A valine in one of the target's loops, close to a pair of histidines, offers a binder both a small nonpolar side chain to cover and a backbone to hydrogen bond with. The target is a bacterial ChrR-like cupin domain-containing protein, possibly just one domain of it, and the binder is a 126-residue nanobody. All structures and binding changes here come from computer prediction, with nothing measured at the bench.

Target sequence: MAREPQGGTVMTEISINSADLPWERAENYPDGTMRKTLRKDSSGNPLTMLLKLPPGFAMDEHSHVVTEHHYLLEGEYEVKGEIFRAGQYHLISQHTDHGPFRSANGALLLVIWES

Starting nanobody: QVQLVESGGGLVQPGGSLRLSCAASGSISRDRVMGWYRQAPGKQRELVAHITYDGRTYYADSVKGRFTISRDNAKNTVYLQMNSLKPEDTAVYYCNERRGFGGPGFIIWKDGDDSWGQGTQVTVSS

In silico complex, binder last:
Amino acid sequence: MAREPQGGTVMTEISINSADLPWERAENYPDGTMRKTLRKDSSGNPLTMLLKLPPGFAMDEHSHVVTEHHYLLEGEYEVKGEIFRAGQYHLISQHTDHGPFRSANGALLLVIWES
Amino acid sequence: QVQLVESGGGLVQPGGSLRLSCAASGSISRDRVMGWYRQAPGKQRELVAHITYDGRTYYADSVKGRFTISRDNAKNTVYLQMNSLKPEDTAVYYCNERRGFGGPGFIIWKDGDDSWGQGTQVTVSS
């Protein structure tokens, strides 16, 4: 009794060199935050992106409706006094408050939302 | 602060349909997302669907393909069309608006100034 998926997509291969994409303003993030969207859901919402934090970045405590993965590619950020540097991976379960975040010198993250 | 009023709830047979409405007392700012939540007896309130100012949507897995959220910005109103209703959809449905953008990456600010309606009961019974 299998139900055919509706409203979802069967993922095929996605192959994008991010160098070929322009940086865009990351709406609803602190001013100066930029993004490159690598993967979208069927409604056009980002699922995978590069997120570029400007020097002086500060973002209040928040959560998301799905689980989020961070991988820190360059730079640093601080959460509650602890500083994280390139190579750091975080998994943040859905509806889990995370932050506040600060990045004195800026950072580049890979962000993935499970959907 | 914007006031939200839900309507359209009621009693319906399994397989039936209802359309919920949520009227806002004024314009919703572009940085605010409108949503529907529901709470069944003995359960925590859960997100059903949300919609951004520019019309991007998100649905919980349990309602995908059956429910459709839409908005009429001229009327400051958000709708939830609920089709193929099941007994497990029985709950009080709440409209809300909060700061953020839509989709899986929807930001829910811990200290956001959310507005909530009083709720409308949906009962799906045989």

Numbering runs sequentially along each chain, without an antibody scheme. The valine is target V65, touched by binder L47 in the framework, Y58 in CDR2 and F106 in CDR3. CDR3 continues along target residues 59 to 64, while CDR2 meets target N45. Each round modifies the working design, the best so far, and is judged against it.

Round 1 combines G103A, F106L and I108T in CDR3. G103 grazes target N45 and V65, F106 rests on V65 and hydrogen bonds through its backbone to H64, and I108 pairs backbones with S63. Computed binding goes down sharply. The model cannot place this variant with confidence, so there are no new contacts to read. Shrinking two hydrophobic side chains may weaken the loop's fit, but the three effects cannot be separated.

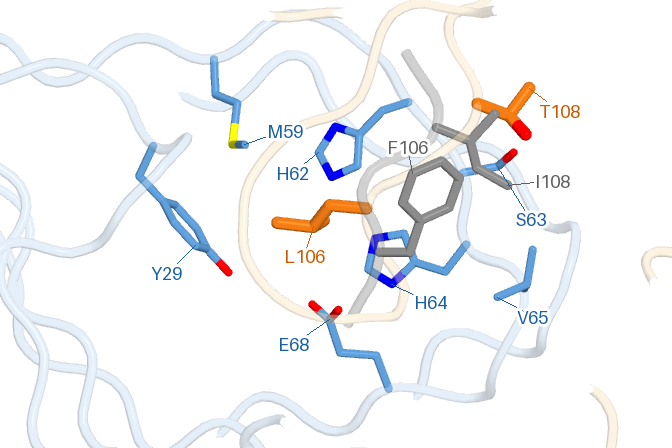
I108T and F106L near target S63, H64 and V65, with old side chains gray, new ones orange and target residues blue. These views use one predicted model apiece and draw its polar contacts as dashes; the text goes by what most predictions agree on, which may be fewer bonds.

Round 2 tries G100D, G103S and W109R, again in CDR3. The glycines only brush the target, G100 at N28 and G103 at N45 and V65, whereas W109 lies against M59, D60 and H62. The predicted effect is strongly negative, and no reliable pose emerges. Arginine may be a poor replacement for a broad ring on methionine and histidine, though either glycine could also matter.

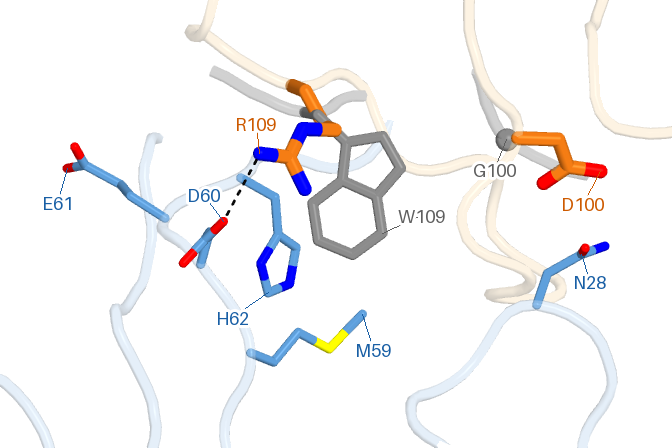
W109R and G100D with target N28, M59, D60 and H62.

Round 3 brings Y58T in CDR2 together with R99P and I107T in CDR3. Y58 covers target V65, R99 has no lasting contact, and I107 sits among Y29, M59 and H62. Computed binding goes down, leaving the starting sequence as the working design. The pose is uncertain. Both threonines give up nonpolar surface and proline restricts the backbone, and any of these could be responsible.

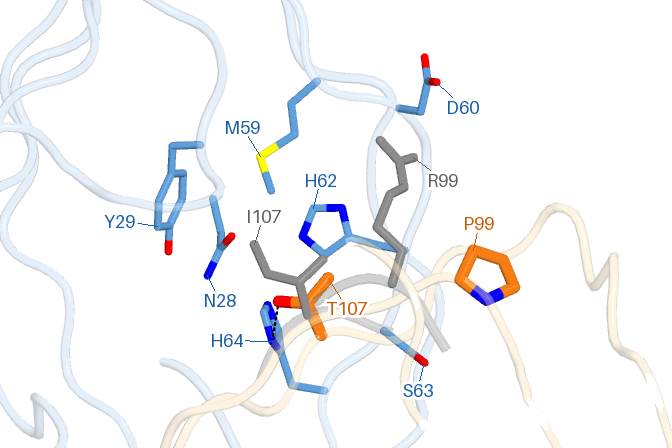
I107T and R99P with target Y29, M59 and H62.

Round 4 makes R56M in CDR2 and F101N and P104G in CDR3. R56 hydrogen bonds to target N45, F101 leans on N28, and P104 packs against N45, L47, V66 and W113. The predicted effect is positive, and all three substitutions enter the working design. M56 now rests against N45, and N101 stays on N28. G104 hydrogen bonds through its backbone to target H64, and G105 pairs backbones with V65. Glycine offers the backbone NH and flexibility that proline lacks, which may help the loop settle, although this round alone cannot assign the credit.

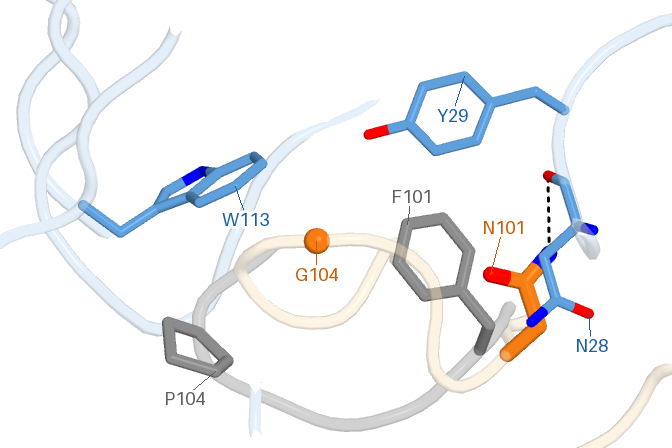
P104G and F101N near target N28, Y29 and W113, with the old binder laid onto the new pose.

Round 5 tests G105D alone, at the CDR3 glycine that now pairs with the backbone of target V65. Computed binding goes down steeply, and the model finds no convincing placement. A backbone bond can depend on side chain identity: aspartate may crowd this close approach, bury a charge, or disfavor a bend that glycine adopts easily.

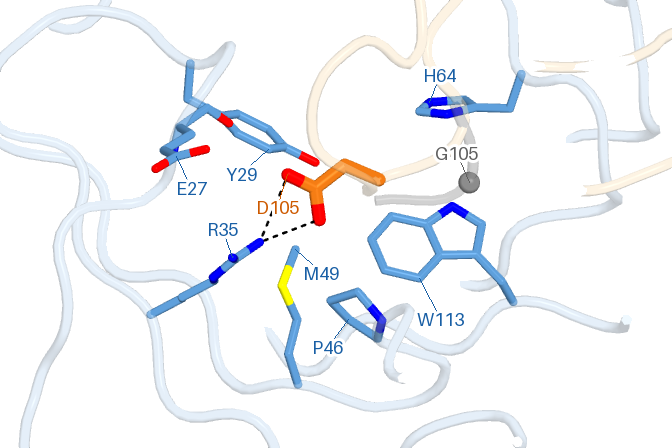
G105D with target Y29, H64 and W113 among the nearby residues.

In round 6, D54E lengthens an acidic CDR2 side chain that has no stable contact with the target. Computed binding goes up, so E54 is carried forward. The glutamate makes no steady contact either, and the interface offers no explanation for the gain.

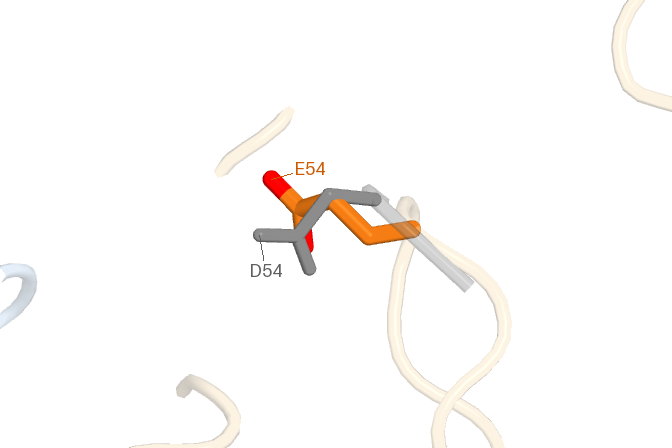
D54E, with no target residue close enough to be drawn.

Round 7 is W109S, at the CDR3 tryptophan spread across target M59, D60 and H62. The predicted effect is negative and large, with no trustworthy pose. Serine can replace almost none of the ring's surface. Since this is the only change, it suggests that the tryptophan's packing matters, and that losing it could have been enough to account for round 2.

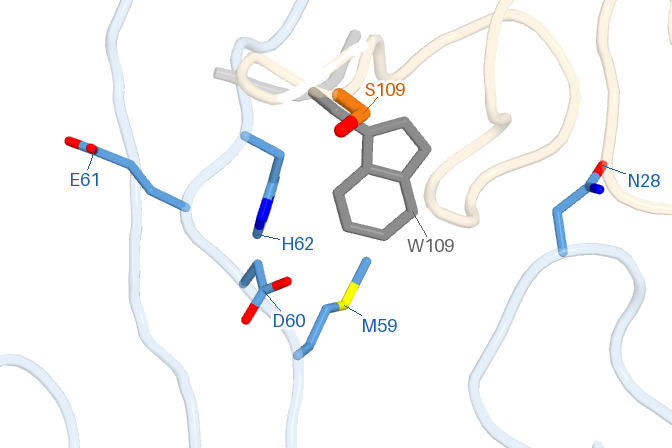
W109S beside target M59, D60 and H62.

Round 8 restores the original proline with G104P, where the glycine backbone bonds to target H64. Computed binding goes down, and glycine stays. P104 packs on target P46 and W113, and the backbone bond to H64 passes to binder G105. Added packing apparently does not make up for a stiffer backbone with no NH, which supports a role for P104G in the gain of round 4.

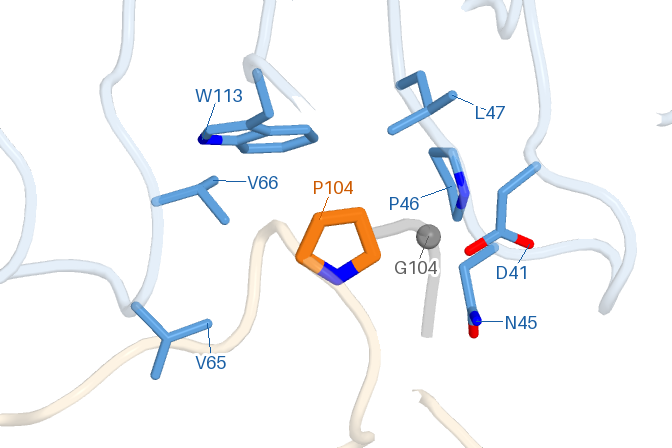
G104P near target P46 and W113, with the old binder laid onto the new pose.

Round 9 joins G102R, G105H and I108L in CDR3. G102 skims target N28, while G105 and I108 pair backbones with V65 and S63, respectively. The result is a strongly negative predicted effect and no dependable pose. Histidine, like aspartate earlier, may be too much side chain for position 105, but the other two substitutions could contribute.

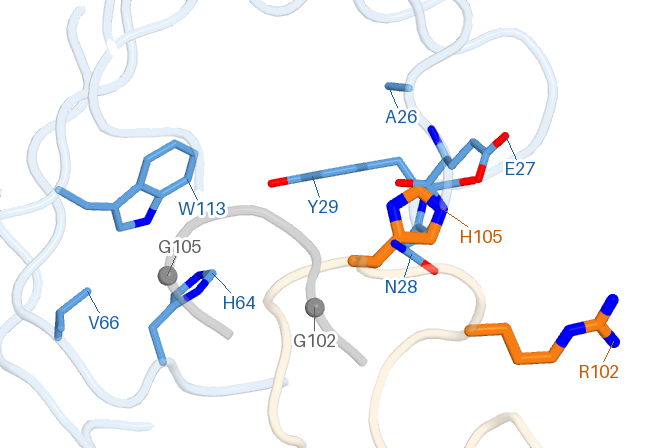
G105H and G102R near target N28, Y29 and H64, with the variant laid onto the earlier design's pose.

Round 10 moves to CDR1 with V33I, adding one carbon to a residue with no persistent target contact. Computed binding goes up by a large margin, and I33 joins the working design. The isoleucine has no steady contact of its own, yet CDR3 gains backbone hydrogen bonds, from G104 to target Y29 and from F106 to H64, the latter also seen in the starting design. One possibility is that the larger side chain improves packing within the nanobody and so steadies CDR3.

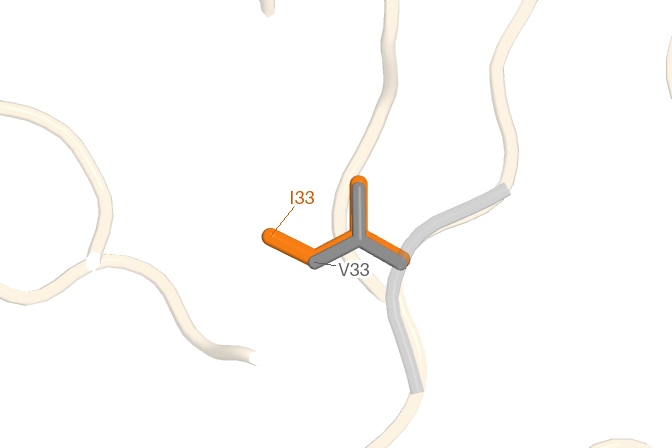
V33I, with no target residue near enough to appear.

Round 11 introduces G103R at a CDR3 glycine that now lightly touches target N28 and Y29. Computed binding goes down markedly. R103 forms a salt bridge with target E27, binder N101 hydrogen bonds to N28, and Y58 reaches Q94 and H95. However, binder L47 and H50 lose their packing on V65, and T57 loses its backbone bond to N45. The arginine seems to shift the whole binder, so an attractive charge pair comes at the expense of established contacts.

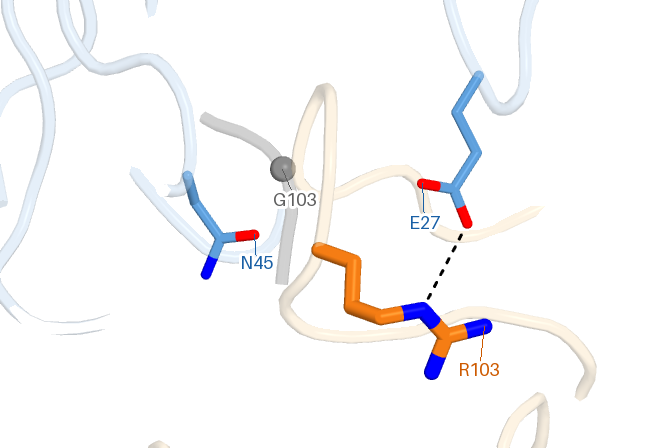
G103R with target E27 and N45, the old binder laid onto the new pose.

Round 12 makes G104N, where the glycine backbone now bonds to target Y29, H64 and W113. The predicted effect is heavily negative. N104 bonds instead to E27 and R35, and through its backbone to N28. Binder F106 trades its H64 bond for backbone pairing with V65, H50 leaves V65, and T57 loses its bond to N45. Asparagine has the NH that proline lacks, so glycine's small size and flexibility probably count too.

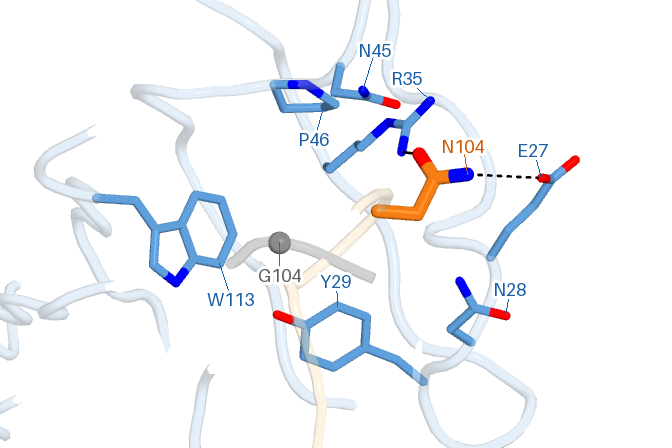
G104N among target E27, N28, Y29, R35 and W113.

Round 13 combines Y58R, G104D and F106Y. In the working design, Y58 covers target V65 and V66, G104 bonds to Y29, H64 and W113, and F106 packs on N45 and V65 while its backbone bonds to H64. Computed binding goes down a long way, and the pose is unresolved. Another side chain at 104 is a plausible cause, as is added polarity beside the valines.

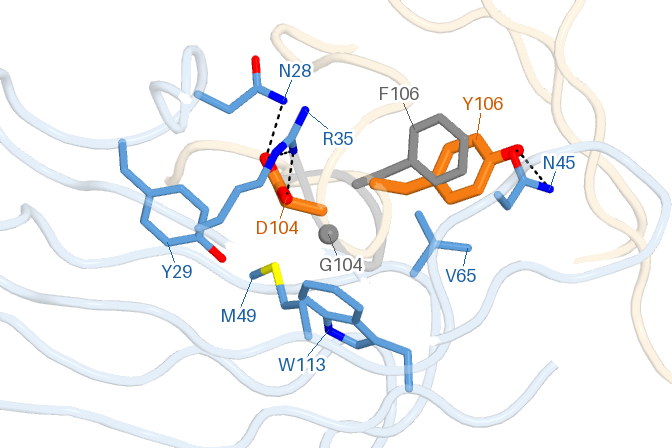
G104D and F106Y with target Y29, N45, V65 and W113.

Round 14 applies Y58M, F106L and K110I. The two aromatic residues share target V65. K110, in CDR3, lies against E61 and D97 and holds E61 by both backbone pairing and a salt bridge. Again the predicted effect is large and negative, without a credible pose. Isoleucine cannot complement that acidic patch, but two rings disappear at the same time, so the lysine's share is unknown.

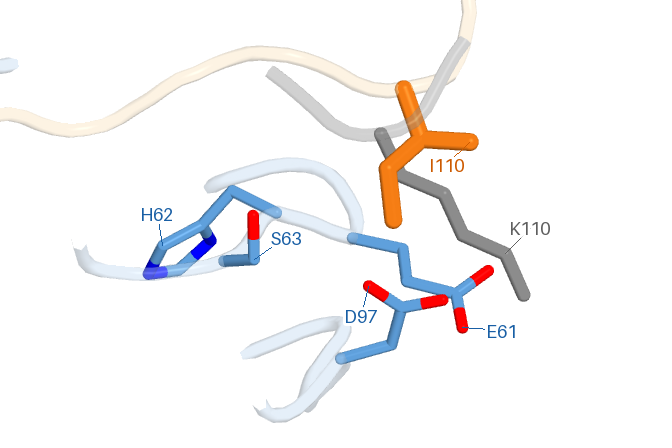
K110I near target E61 and D97.

Round 15 repeats G104P, now with I33 present and the glycine bonded to target Y29, H64 and W113. Computed binding goes down substantially. Proline packs on Y29, P46, M49 and W113, and both its backbone and that of G105 bond to H64, but the bonds to Y29 and W113 are gone. The penalty may exceed that of round 8 because the glycine now has more to lose.

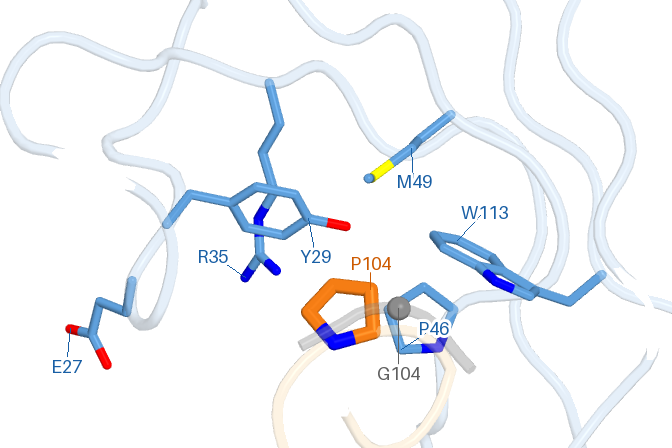
G104P with target Y29, P46, M49 and W113.

Round 16 tests Y58H alone, at the CDR2 tyrosine lying over target V65 and V66. The predicted effect is negative. Histidine keeps the contact with V65 but loses V66, probably because a smaller, more polar ring covers the valine pair less well.

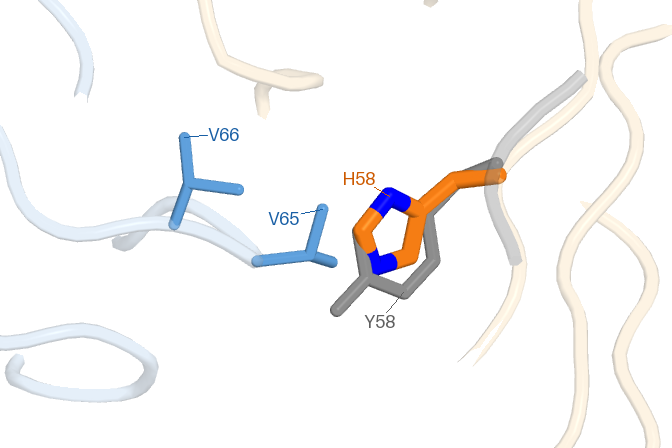
Y58H beside target V65 and V66.

Round 17 replaces the same tyrosine on V65 and V66 with Y58E. Computed binding goes down greatly. E58 packs only on V65. Binder G105 gains a backbone bond to H64, but L47 leaves V65, T57 loses its bond to N45, and G104 loses its bond to Y29. A charged side chain with no ring likely suits this nonpolar patch even less than histidine, and the disturbance spreads.

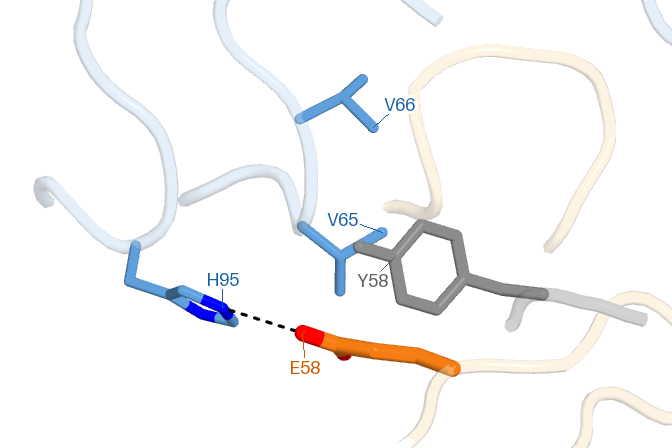
Y58E with target V65, V66 and H95.

Round 18 combines Y58R, G102E and F106M. Y58 covers the two target valines, G102 brushes N28, and F106 packs on N45 and V65 with a backbone bond to H64. The predicted effect is strongly negative. R58 reaches N45, V65 and V66, E102 still only grazes N28, and M106 packs on V65 and pairs with its backbone. Binder I107 gains H64 but loses M59, and L47 leaves V65. Flexible chains may touch the valines without seating the binder as rings do, though no single substitution is isolated.

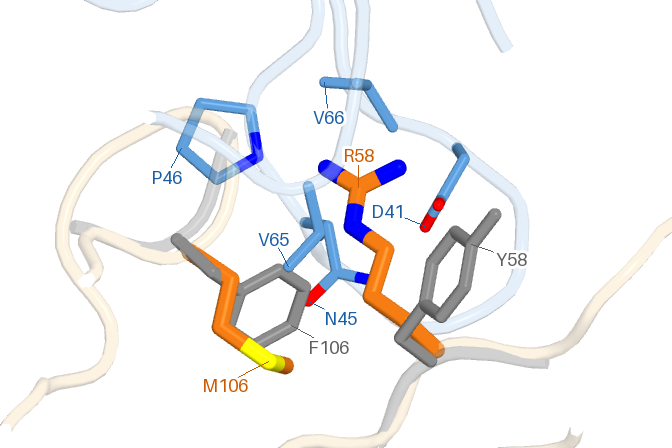
F106M and Y58R near target N45, V65 and V66.

The best design overall is the working design from round 10, carrying V33I, D54E, R56M, F101N and P104G. Its computed binding is far above that of the start, and its interface is predicted with confidence.

Final nanobody: QVQLVESGGGLVQPGGSLRLSCAASGSISRDRIMGWYRQAPGKQRELVAHITYEGMTYYADSVKGRFTISRDNAKNTVYLQMNSLKPEDTAVYYCNERRGNGGGGFIIWKDGDDSWGQGTQVTVSS

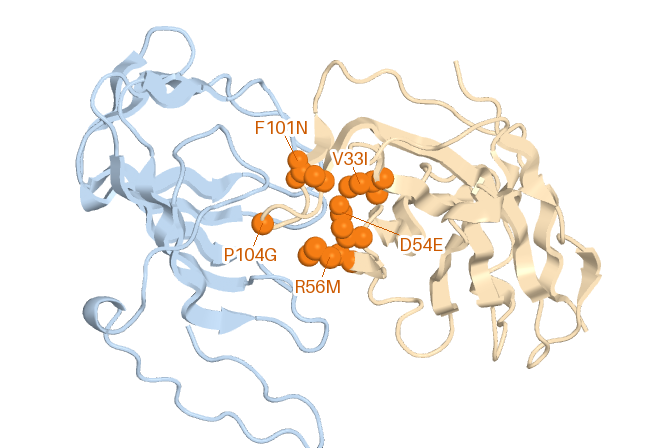
The whole final complex, with the target pale blue, the binder pale orange and side chains that differ from the start as orange spheres.

For this target, the predictions favor a CDR3 that follows the backbone, pairing binder G105 with V65, I108 with S63 and K110 with E61. They favor glycine at 103, 104 and 105, where every replacement tested alone lowers computed binding. Around target V65 they favor hydrophobic cover from binder L47, Y58 and F106, with tyrosine at 58 also reaching V66, while T57 holds target N45 through its backbone. Target M59 and H62 appear to want large nonpolar partners, W109 and I107, and the acidic E61 and D97 suit K110. Among these side chains, only Y58 and W109 are supported by single substitutions.

Away from the contact surface, the predictions prefer I33 and E54. They argue against proline at 104, a small residue at 109, a charge at 58, and new polar contacts that displace the binder from target V65 and N45.